Designing an antibody against a YlxR domain-containing protein

An arginine on one of the target's helices marks this site, a positive charge beside a patch of leucines and isoleucines that leads to the C-terminal tail. The target is a bacterial YlxR domain-containing protein, and the binder is an antibody Fv. All structures and outcomes here come from computation, and no affinity has been measured.

Target sequence: MAQKLHQPIRMCVVCRERFAQVGLLRLQCRNGKLEPYGKEGRSFYMCRSCIEHKKTPGQLSRQCKSGATVELMNRLKEIIVNDG

Starting design: VH: QVQLLESGGKLVKPGGSLRLSCAASGFTFTLYGMIWIRQAPGKGLEWISYISASGKKKIYADSLMGRFTISRDNAKNSLYLQMNSLRTEDTAVYYCARVFSYQMVDGDYVHTVDHWGQGTLVTVSS VL: DIVMTQSPLSLPVTPGEPASISCRSSQSLLHSDGKTSLEWYLQKPGQSPQLLIYLASVRASGVPDRFSGSGSGTDFTLKISRVEAEDAGVYYCMQTRQLPFTFGGGTKVEIK

Predicted starting complex, target first:
């Protein structure tokens, strides 16, 4: 009898493939603005390769309920670029 | 395909200077931080320096004592390490590597180093 | 600086048998979102290091599933379920929790 493994699996909202949760970016939207996930509220997941995917701006717009796709993509780049 | 290729390693005398290059291809260079790591012959790995994606943030190992300068040219997809006042203990294979970063809600970053170059050998000897 | 300590220093293994390598950090590598900034590398003879595991437990692309990483906080383990001849080399752990990034001293895996 195989031992049960605790590896939460989640779907990337962009490519819709399944990955281990720990290997995914976990994000949220608050007031139409993209943020890293905090402690509460709905979150969604994106794999690292989809940061440059052509469908990503549209998916962020859907997740954040915002048509400001340029601002959403700029915010995503701020989350992954360590200039601070 | 992500590729990192170091060059410029050679034999130099103590007190000399040398500039290493790392050519990047197969990814959007401006989205990634970069690091230099070295490995002395028969020894382990030692982190040397970090540069952020834009080049604004640079961090150095204390052991370098200000002798090395990291830089990048994002238009040329290239990373550099300028090494001055070289010592025999700087003899090593020098690797470049790319850093993927992700900001948390508290403002800190999660970093992963996911690709390394092939290395270039620097020998500092009389 | 976070000090990384690996054990054992040398690990002779019979082909087909499991192997286990331990890594300990002087400070927690855990982030507030639950991610753990610990990587495992293999450096085969004459080659550059190659990434096996990142974030303590996520296999890098192309890495066989016989490699697995576990642990959180300060104690970490890399396991190879069935060692193959191509797995010979020096294994390093590295923390990416904070700069400066620091490495364990390495574990040399030898195939008997």

Binder residues are marked HC (heavy chain) or LC (light chain) and numbered sequentially along each chain, without an antibody numbering scheme. Each mutant is made from, and compared with, the working design, the best so far.

At the start, HC Phe100 of CDR-H3 rests against target Leu25, Arg48, Ile51 and Ile80, while HC Asp114 forms a salt bridge with Arg48. CDR-H1 meets target Glu52, CDR-H2 meets the tail, and the light chain lies near target Val22.

What happens with HC Gly55Gln in CDR-H2 and HC Ser101Gly in CDR-H3?

Prediction: The mutant ranks about level and is not kept. HC Gly55 only grazes target Asp83, and glutamine finds no lasting partner. HC Ser101 brushes target Ile79, Ile80 and Asn82, and glycine stays marginally near the isoleucines. Neither position appears to contribute much.

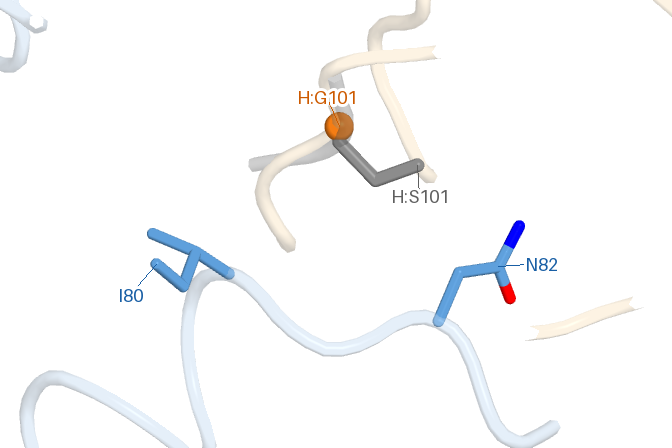
HC Ser101Gly near target Ile80 and Asn82, with the old side chain gray, the new one orange and target residues blue. Throughout, dashed lines are the polar contacts of just the one model drawn; some don't hold up in repeat predictions, and the text doesn't count them.

How does HC Gln103Arg in CDR-H3 fare?

Prediction: It ranks higher and becomes the working design. Both residues lie against target Ile79 and share a backbone-to-backbone hydrogen bond with it, so the contacts do not explain the gain. A positive charge might suit nearby target Glu78, but no salt bridge is seen.

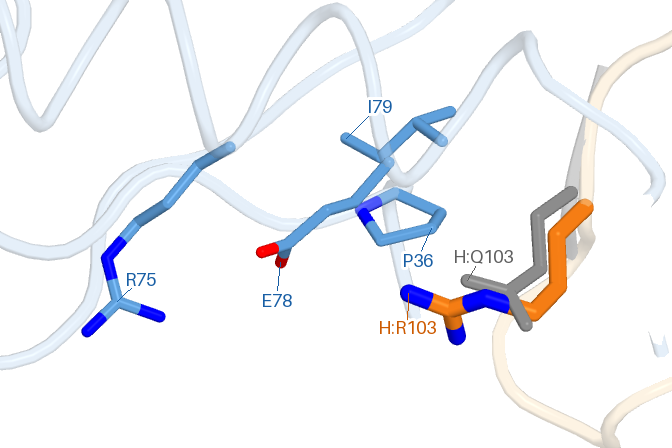
HC Gln103Arg with target Pro36, Arg75, Glu78 and Ile79.

What about HC Leu31Met in CDR-H1 together with HC Tyr102Met in CDR-H3?

Prediction: Predicted affinity falls, and the pair is dropped. HC Leu31 sits against target Glu52, Lys77 and Ile80, whereas methionine shifts to Ile51, Ile80 and Val81. HC Met102 keeps the tyrosine's contact with target Leu25 and adds Ile79. Both replacements still find hydrophobic partners, and the loss cannot be assigned to either.

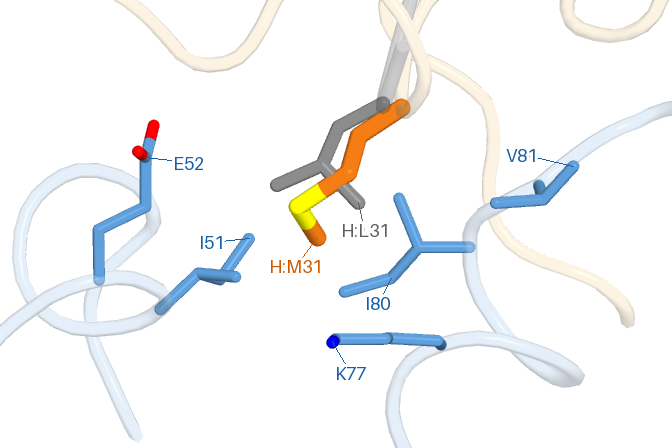
HC Leu31Met with target Ile51, Glu52, Lys77, Ile80 and Val81.

What does HC Leu31Gln do?

Prediction: This mutant underperforms in silico. Glutamine retains target Ile80 but lets go of Glu52 and Lys77, although HC Ser52 gains contact with target Asp83. Leucine's branched, nonpolar end probably fits between the two target helices better than an amide does.

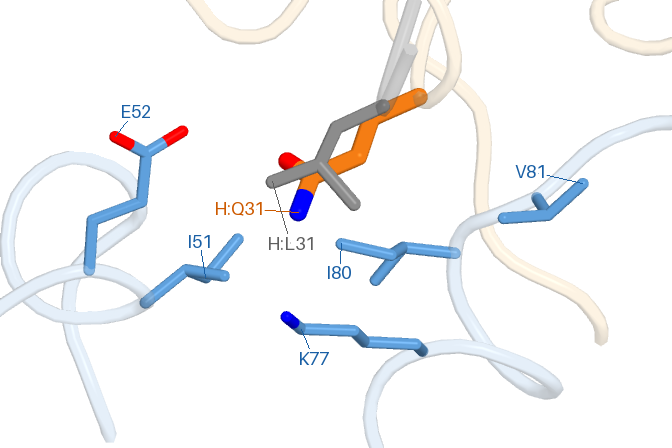
HC Leu31Gln with target Glu52, Lys77 and Ile80.

Where does HC Tyr50Asp in CDR-H2 rank?

Prediction: It ranks about the same and is not adopted. The tyrosine, hydrogen-bonded to target Asn82 in the starting model, only skims it in the working design, and aspartate makes no persistent contact. HC Ser52 and Ala53 pick up contacts with target Asp83. The ring seems dispensable here.

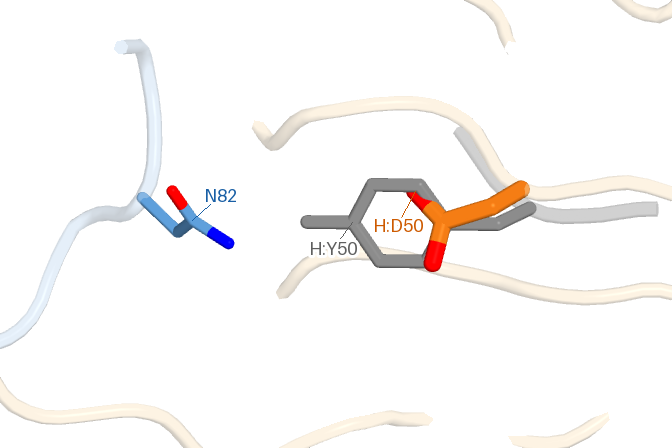
HC Tyr50Asp near target Asn82.

What follows from HC Ser52Thr in the same loop?

Prediction: Predicted affinity holds steady, so serine stays. Its hydrogen bond to target Asp83 gives way to threonine's close contact with Asn82 and Asp83, apparently an even trade.

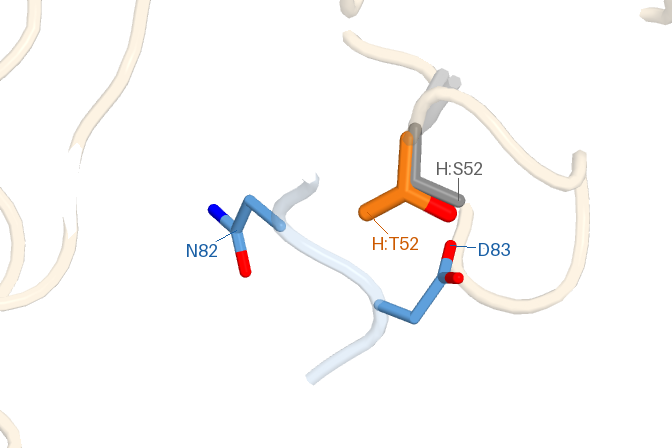
HC Ser52Thr with target Asn82 and Asp83.

How does HC Tyr102Phe compare?

Prediction: It outperforms the working design in silico and takes its place. Tyrosine's hydrogen bond to the target Arg26 backbone, present at the start, is already absent, leaving it against Leu25 alone. Phenylalanine reaches target Leu25, Leu27, Pro36 and Ile79. Without a hydroxyl to satisfy, the ring can probably settle further into this hydrophobic pocket between the strands and a helix.

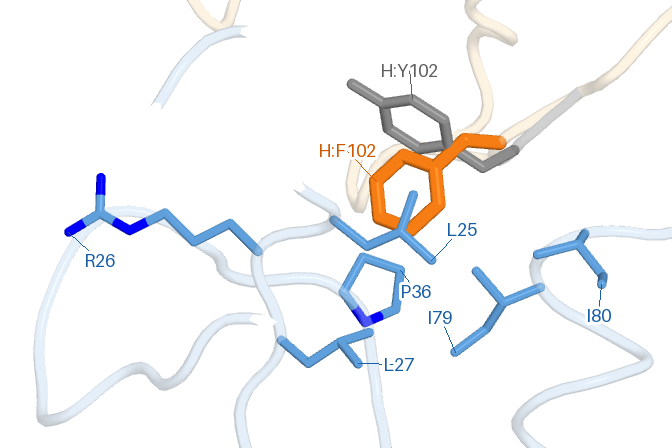
HC Tyr102Phe with target Leu25, Leu27, Pro36 and Ile79.

What is the effect of HC Phe102Leu?

Prediction: Predicted affinity falls sharply, and phenylalanine remains. Leucine touches target Leu25 but misses Leu27, Pro36 and Ile79. HC Val105 gains contact with Pro36, while LC Lys35 loses its hydrogen bond to the target Leu24 backbone. Being nonpolar is apparently not enough, and the pocket seems to need the ring's breadth.

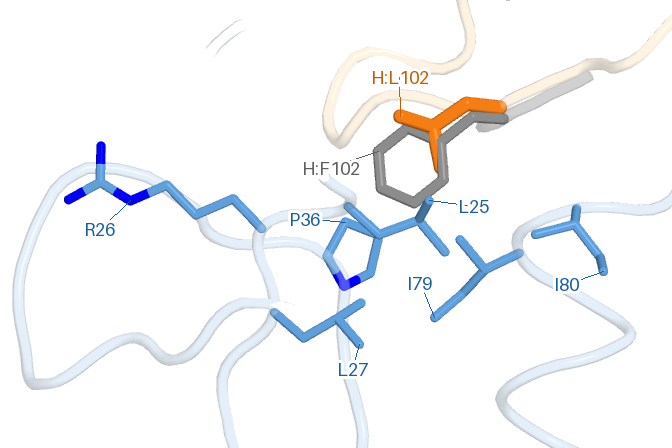
HC Phe102Leu with target Leu25, Leu27, Pro36 and Ile79.

What comes of HC Leu31Ser?

Prediction: The mutant ranks lower and is set aside. Leucine's contacts with target Glu52, Lys77 and Ile80 dwindle to a faint touch on Ile80 and Val81. Serine is probably too short and polar to fill the space.

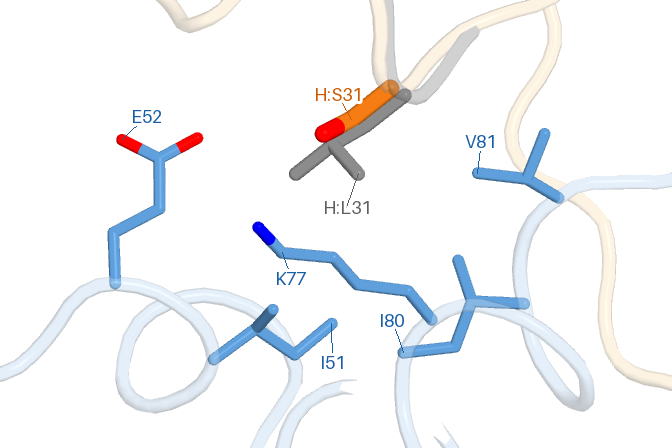
HC Leu31Ser with target Glu52, Lys77, Ile80 and Val81.

How do HC Phe102Gln and HC Thr112Trp, both in CDR-H3, perform together?

Prediction: They underperform in silico by a wide margin. Glutamine hydrogen-bonds to the target Leu24 backbone and touches Leu25, but vacates the rest of the pocket. HC Thr112 lies against target Arg48 and hydrogen-bonds to it, whereas tryptophan scarcely reaches it. LC Tyr54 also loses Arg48, and HC Arg103 comes near the like charge of target Arg75. A new contact between HC His111 and target Asn82 does not compensate. Either replacement, or both, could be responsible.

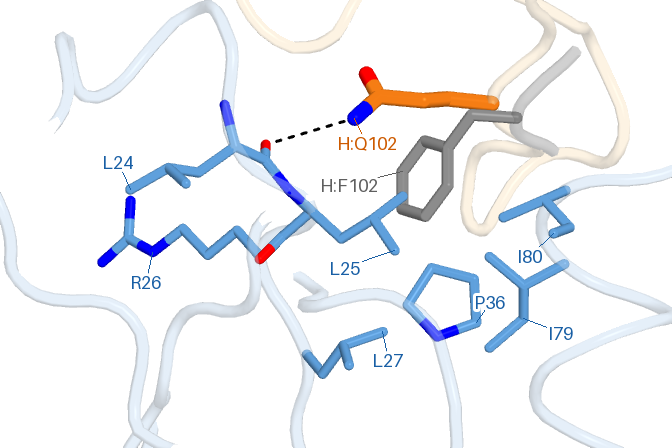
HC Phe102Gln with target Leu24, Leu25, Leu27, Pro36 and Ile79.

What happens when HC Leu31Thr is paired with HC Thr112Pro?

Prediction: The pair ranks far lower, and the model cannot place the antibody reliably, so new contacts cannot be read. Threonine is shorter than the leucine that spans target Glu52, Lys77 and Ile80. Proline lacks a hydroxyl for target Arg48 and may distort CDR-H3. These are possible causes only, and their shares are unknown.

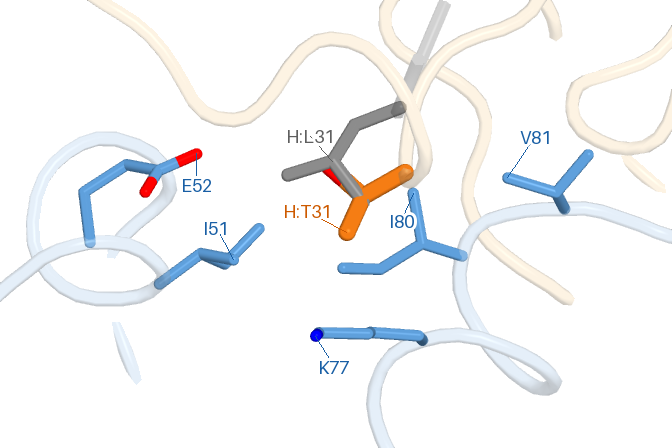
HC Leu31Thr with target Glu52, Lys77 and Ile80.

What does HC Lys57His in CDR-H2 do?

Prediction: The ranking hardly moves, and lysine stays. It only brushes the target's terminal Gly84, while histidine leans on Asp83 and hydrogen-bonds to its backbone. Extra contact with a possibly mobile chain end may be worth little.

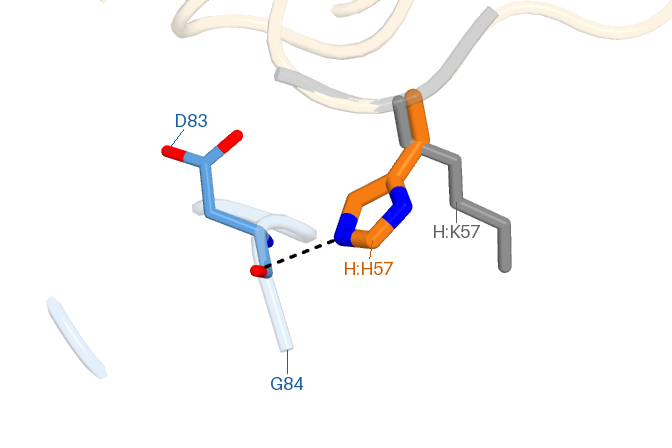
HC Lys57His with target Asp83 and Gly84.

How does HC Ser101Phe fare?

Prediction: It performs on a par in silico and is not retained. Where serine makes only glancing contact, the ring presses against target Ile80, Val81 and Asn82. However, HC Leu31 loses Ile80 and HC Tyr109 loses Asn82, suggesting that the ring merely takes over surface from its neighbours.

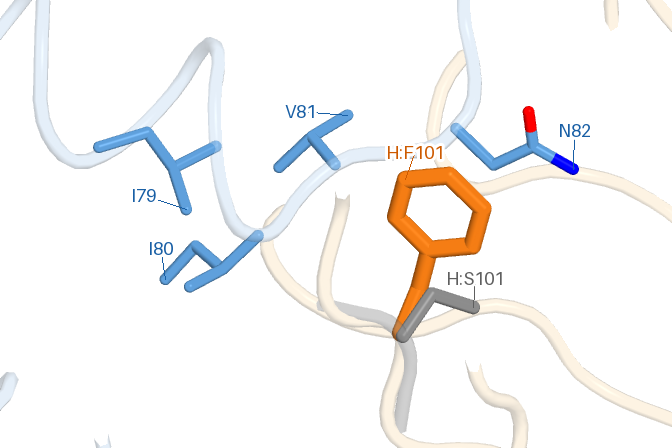
HC Ser101Phe with target Ile79, Ile80, Val81 and Asn82.

What about HC Ser54Ala in CDR-H2?

Prediction: Predicted affinity is essentially unchanged, and serine is kept. It hydrogen-bonds to target Asp83 through both backbone and side chain. Alanine keeps the backbone bond and rests against Asp83, while LC Tyr54 loses target Arg48. The hydroxyl appears optional.

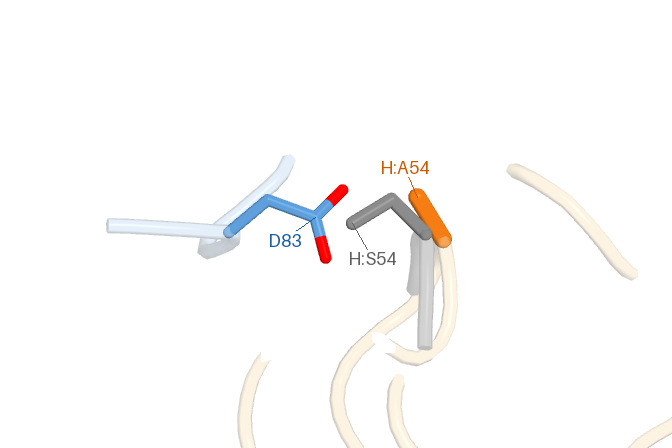
HC Ser54Ala with target Asp83.

Where does LC Ser57Leu in CDR-L2 rank?

Prediction: It ties with the working design, which stands. Serine lies just within reach of target Gln7 and Val22, and leucine forms a backbone hydrogen bond to Gln7. Its larger side chain finds no surface to cover at this edge of the site.

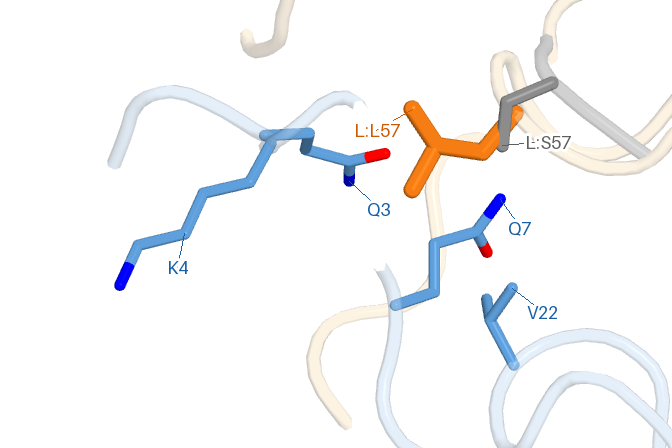
LC Ser57Leu with target Gln3, Lys4, Gln7 and Val22.

What follows from HC Val105Ala with HC Tyr109Trp, both in CDR-H3?

Prediction: Predicted affinity rises, and both replacements enter the working design. HC Val105 rests on target Gly38, while alanine only skirts Pro36, Tyr37 and Gly38. HC Tyr109 contacts target Asn82, whereas tryptophan spreads over Ile79, Ile80, Val81 and Asn82. HC Ala53 also gains a backbone hydrogen bond to target Asp83. The broad indole plausibly suits this largely nonpolar helix end, but neither replacement is tested alone, so the credit belongs to the pair.

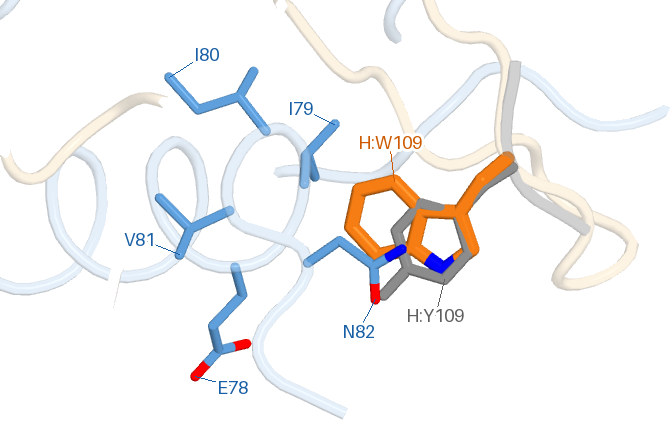
HC Tyr109Trp with target Ile79, Ile80, Val81 and Asn82.

What is the effect of HC Ser54Arg?

Prediction: The mutant ranks much the same and is not carried forward. Arginine gives up serine's side-chain hydrogen bond, keeps the backbone one and lies along target Asp83 without a salt bridge. HC Ser52 and Lys56 also gain contact with Asp83. As with alanine, the backbone bond may be what matters.

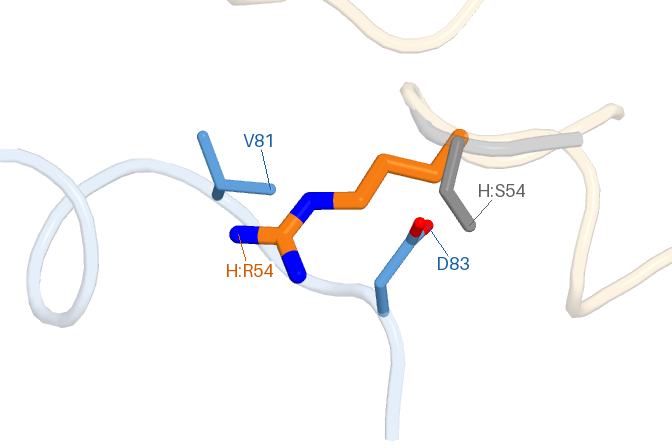
HC Ser54Arg with target Val81 and Asp83.

How does HC Ser54Arg do alongside LC Lys35Arg in CDR-L1?

Prediction: There is no clear change in silico, and neither is adopted. HC Arg54 keeps the backbone bond to target Asp83 and touches Val81. LC Arg35 reproduces lysine's contact with target Val22 and its hydrogen bonds to the Val22 and Leu24 backbones. HC Lys56 gains Asp83 and LC Leu55 gains Val22, while LC Val58 loses Val22 and HC Phe102 loses Leu27 and Ile79. The contacts do not explain why that last loss costs so little.

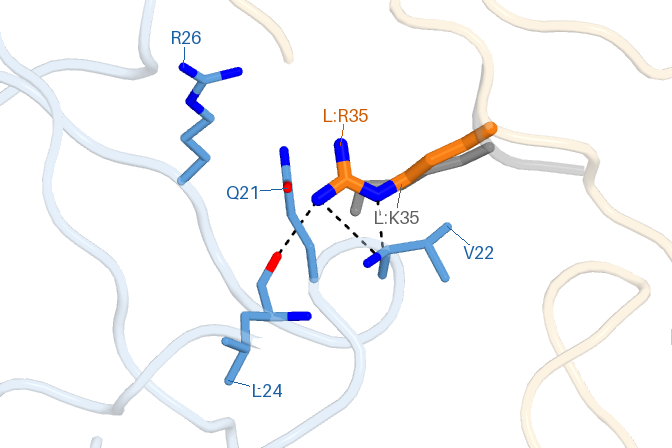
LC Lys35Arg with target Gln21, Val22, Leu24 and Arg26.

The best design overall carries HC Tyr102Phe, Gln103Arg, Val105Ala and Tyr109Trp, all in CDR-H3. It ranks far higher than the starting design, and its interface is predicted with confidence.

Final design: VH: QVQLLESGGKLVKPGGSLRLSCAASGFTFTLYGMIWIRQAPGKGLEWISYISASGKKKIYADSLMGRFTISRDNAKNSLYLQMNSLRTEDTAVYYCARVFSFRMADGDWVHTVDHWGQGTLVTVSS VL: DIVMTQSPLSLPVTPGEPASISCRSSQSLLHSDGKTSLEWYLQKPGQSPQLLIYLASVRASGVPDRFSGSGSGTDFTLKISRVEAEDAGVYYCMQTRQLPFTFGGGTKVEIK

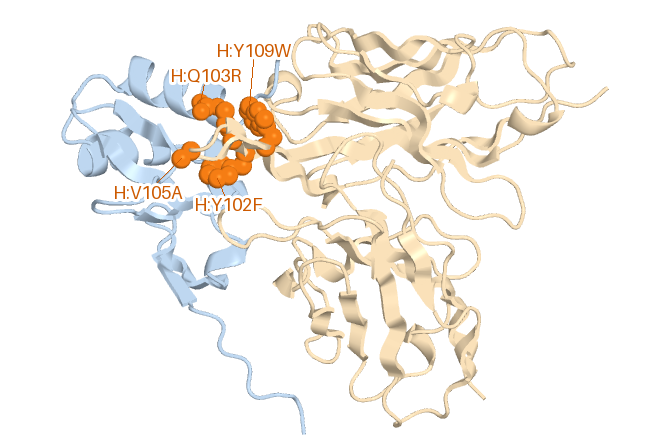
The whole final complex, with the target pale blue, the binder pale orange and the side chains that differ from the start as orange spheres.

What does this target want from a binder?

The predictions favor aromatic cover for its hydrophobic patch. HC 102 does best as phenylalanine, against target Leu25, Leu27 and Ile79, beside the untested HC Phe100. Tryptophan at HC 109, paired with alanine at HC 105, covers target Ile79 through Asn82. Leucine is favored at HC 31, and arginine over glutamine at HC 103, where the backbone bonds to target Ile79.

Polar contacts surround this core in the model. HC Thr112 and Asp114 hold target Arg48, HC Thr28 bonds to target Glu52, CDR-H2 offers backbone bonds to target Asp83, and either lysine or arginine at LC 35 reaches the target Val22 and Leu24 backbones.

The predictions argue against leucine or tyrosine at HC 102 and glutamine or serine at HC 31. They also suggest caution with tryptophan or proline at HC 112, though these appear only in pairs. The replacements tried in CDR-H2, at HC 101 and at LC 57 leave predicted affinity about where it is, even when they add contacts.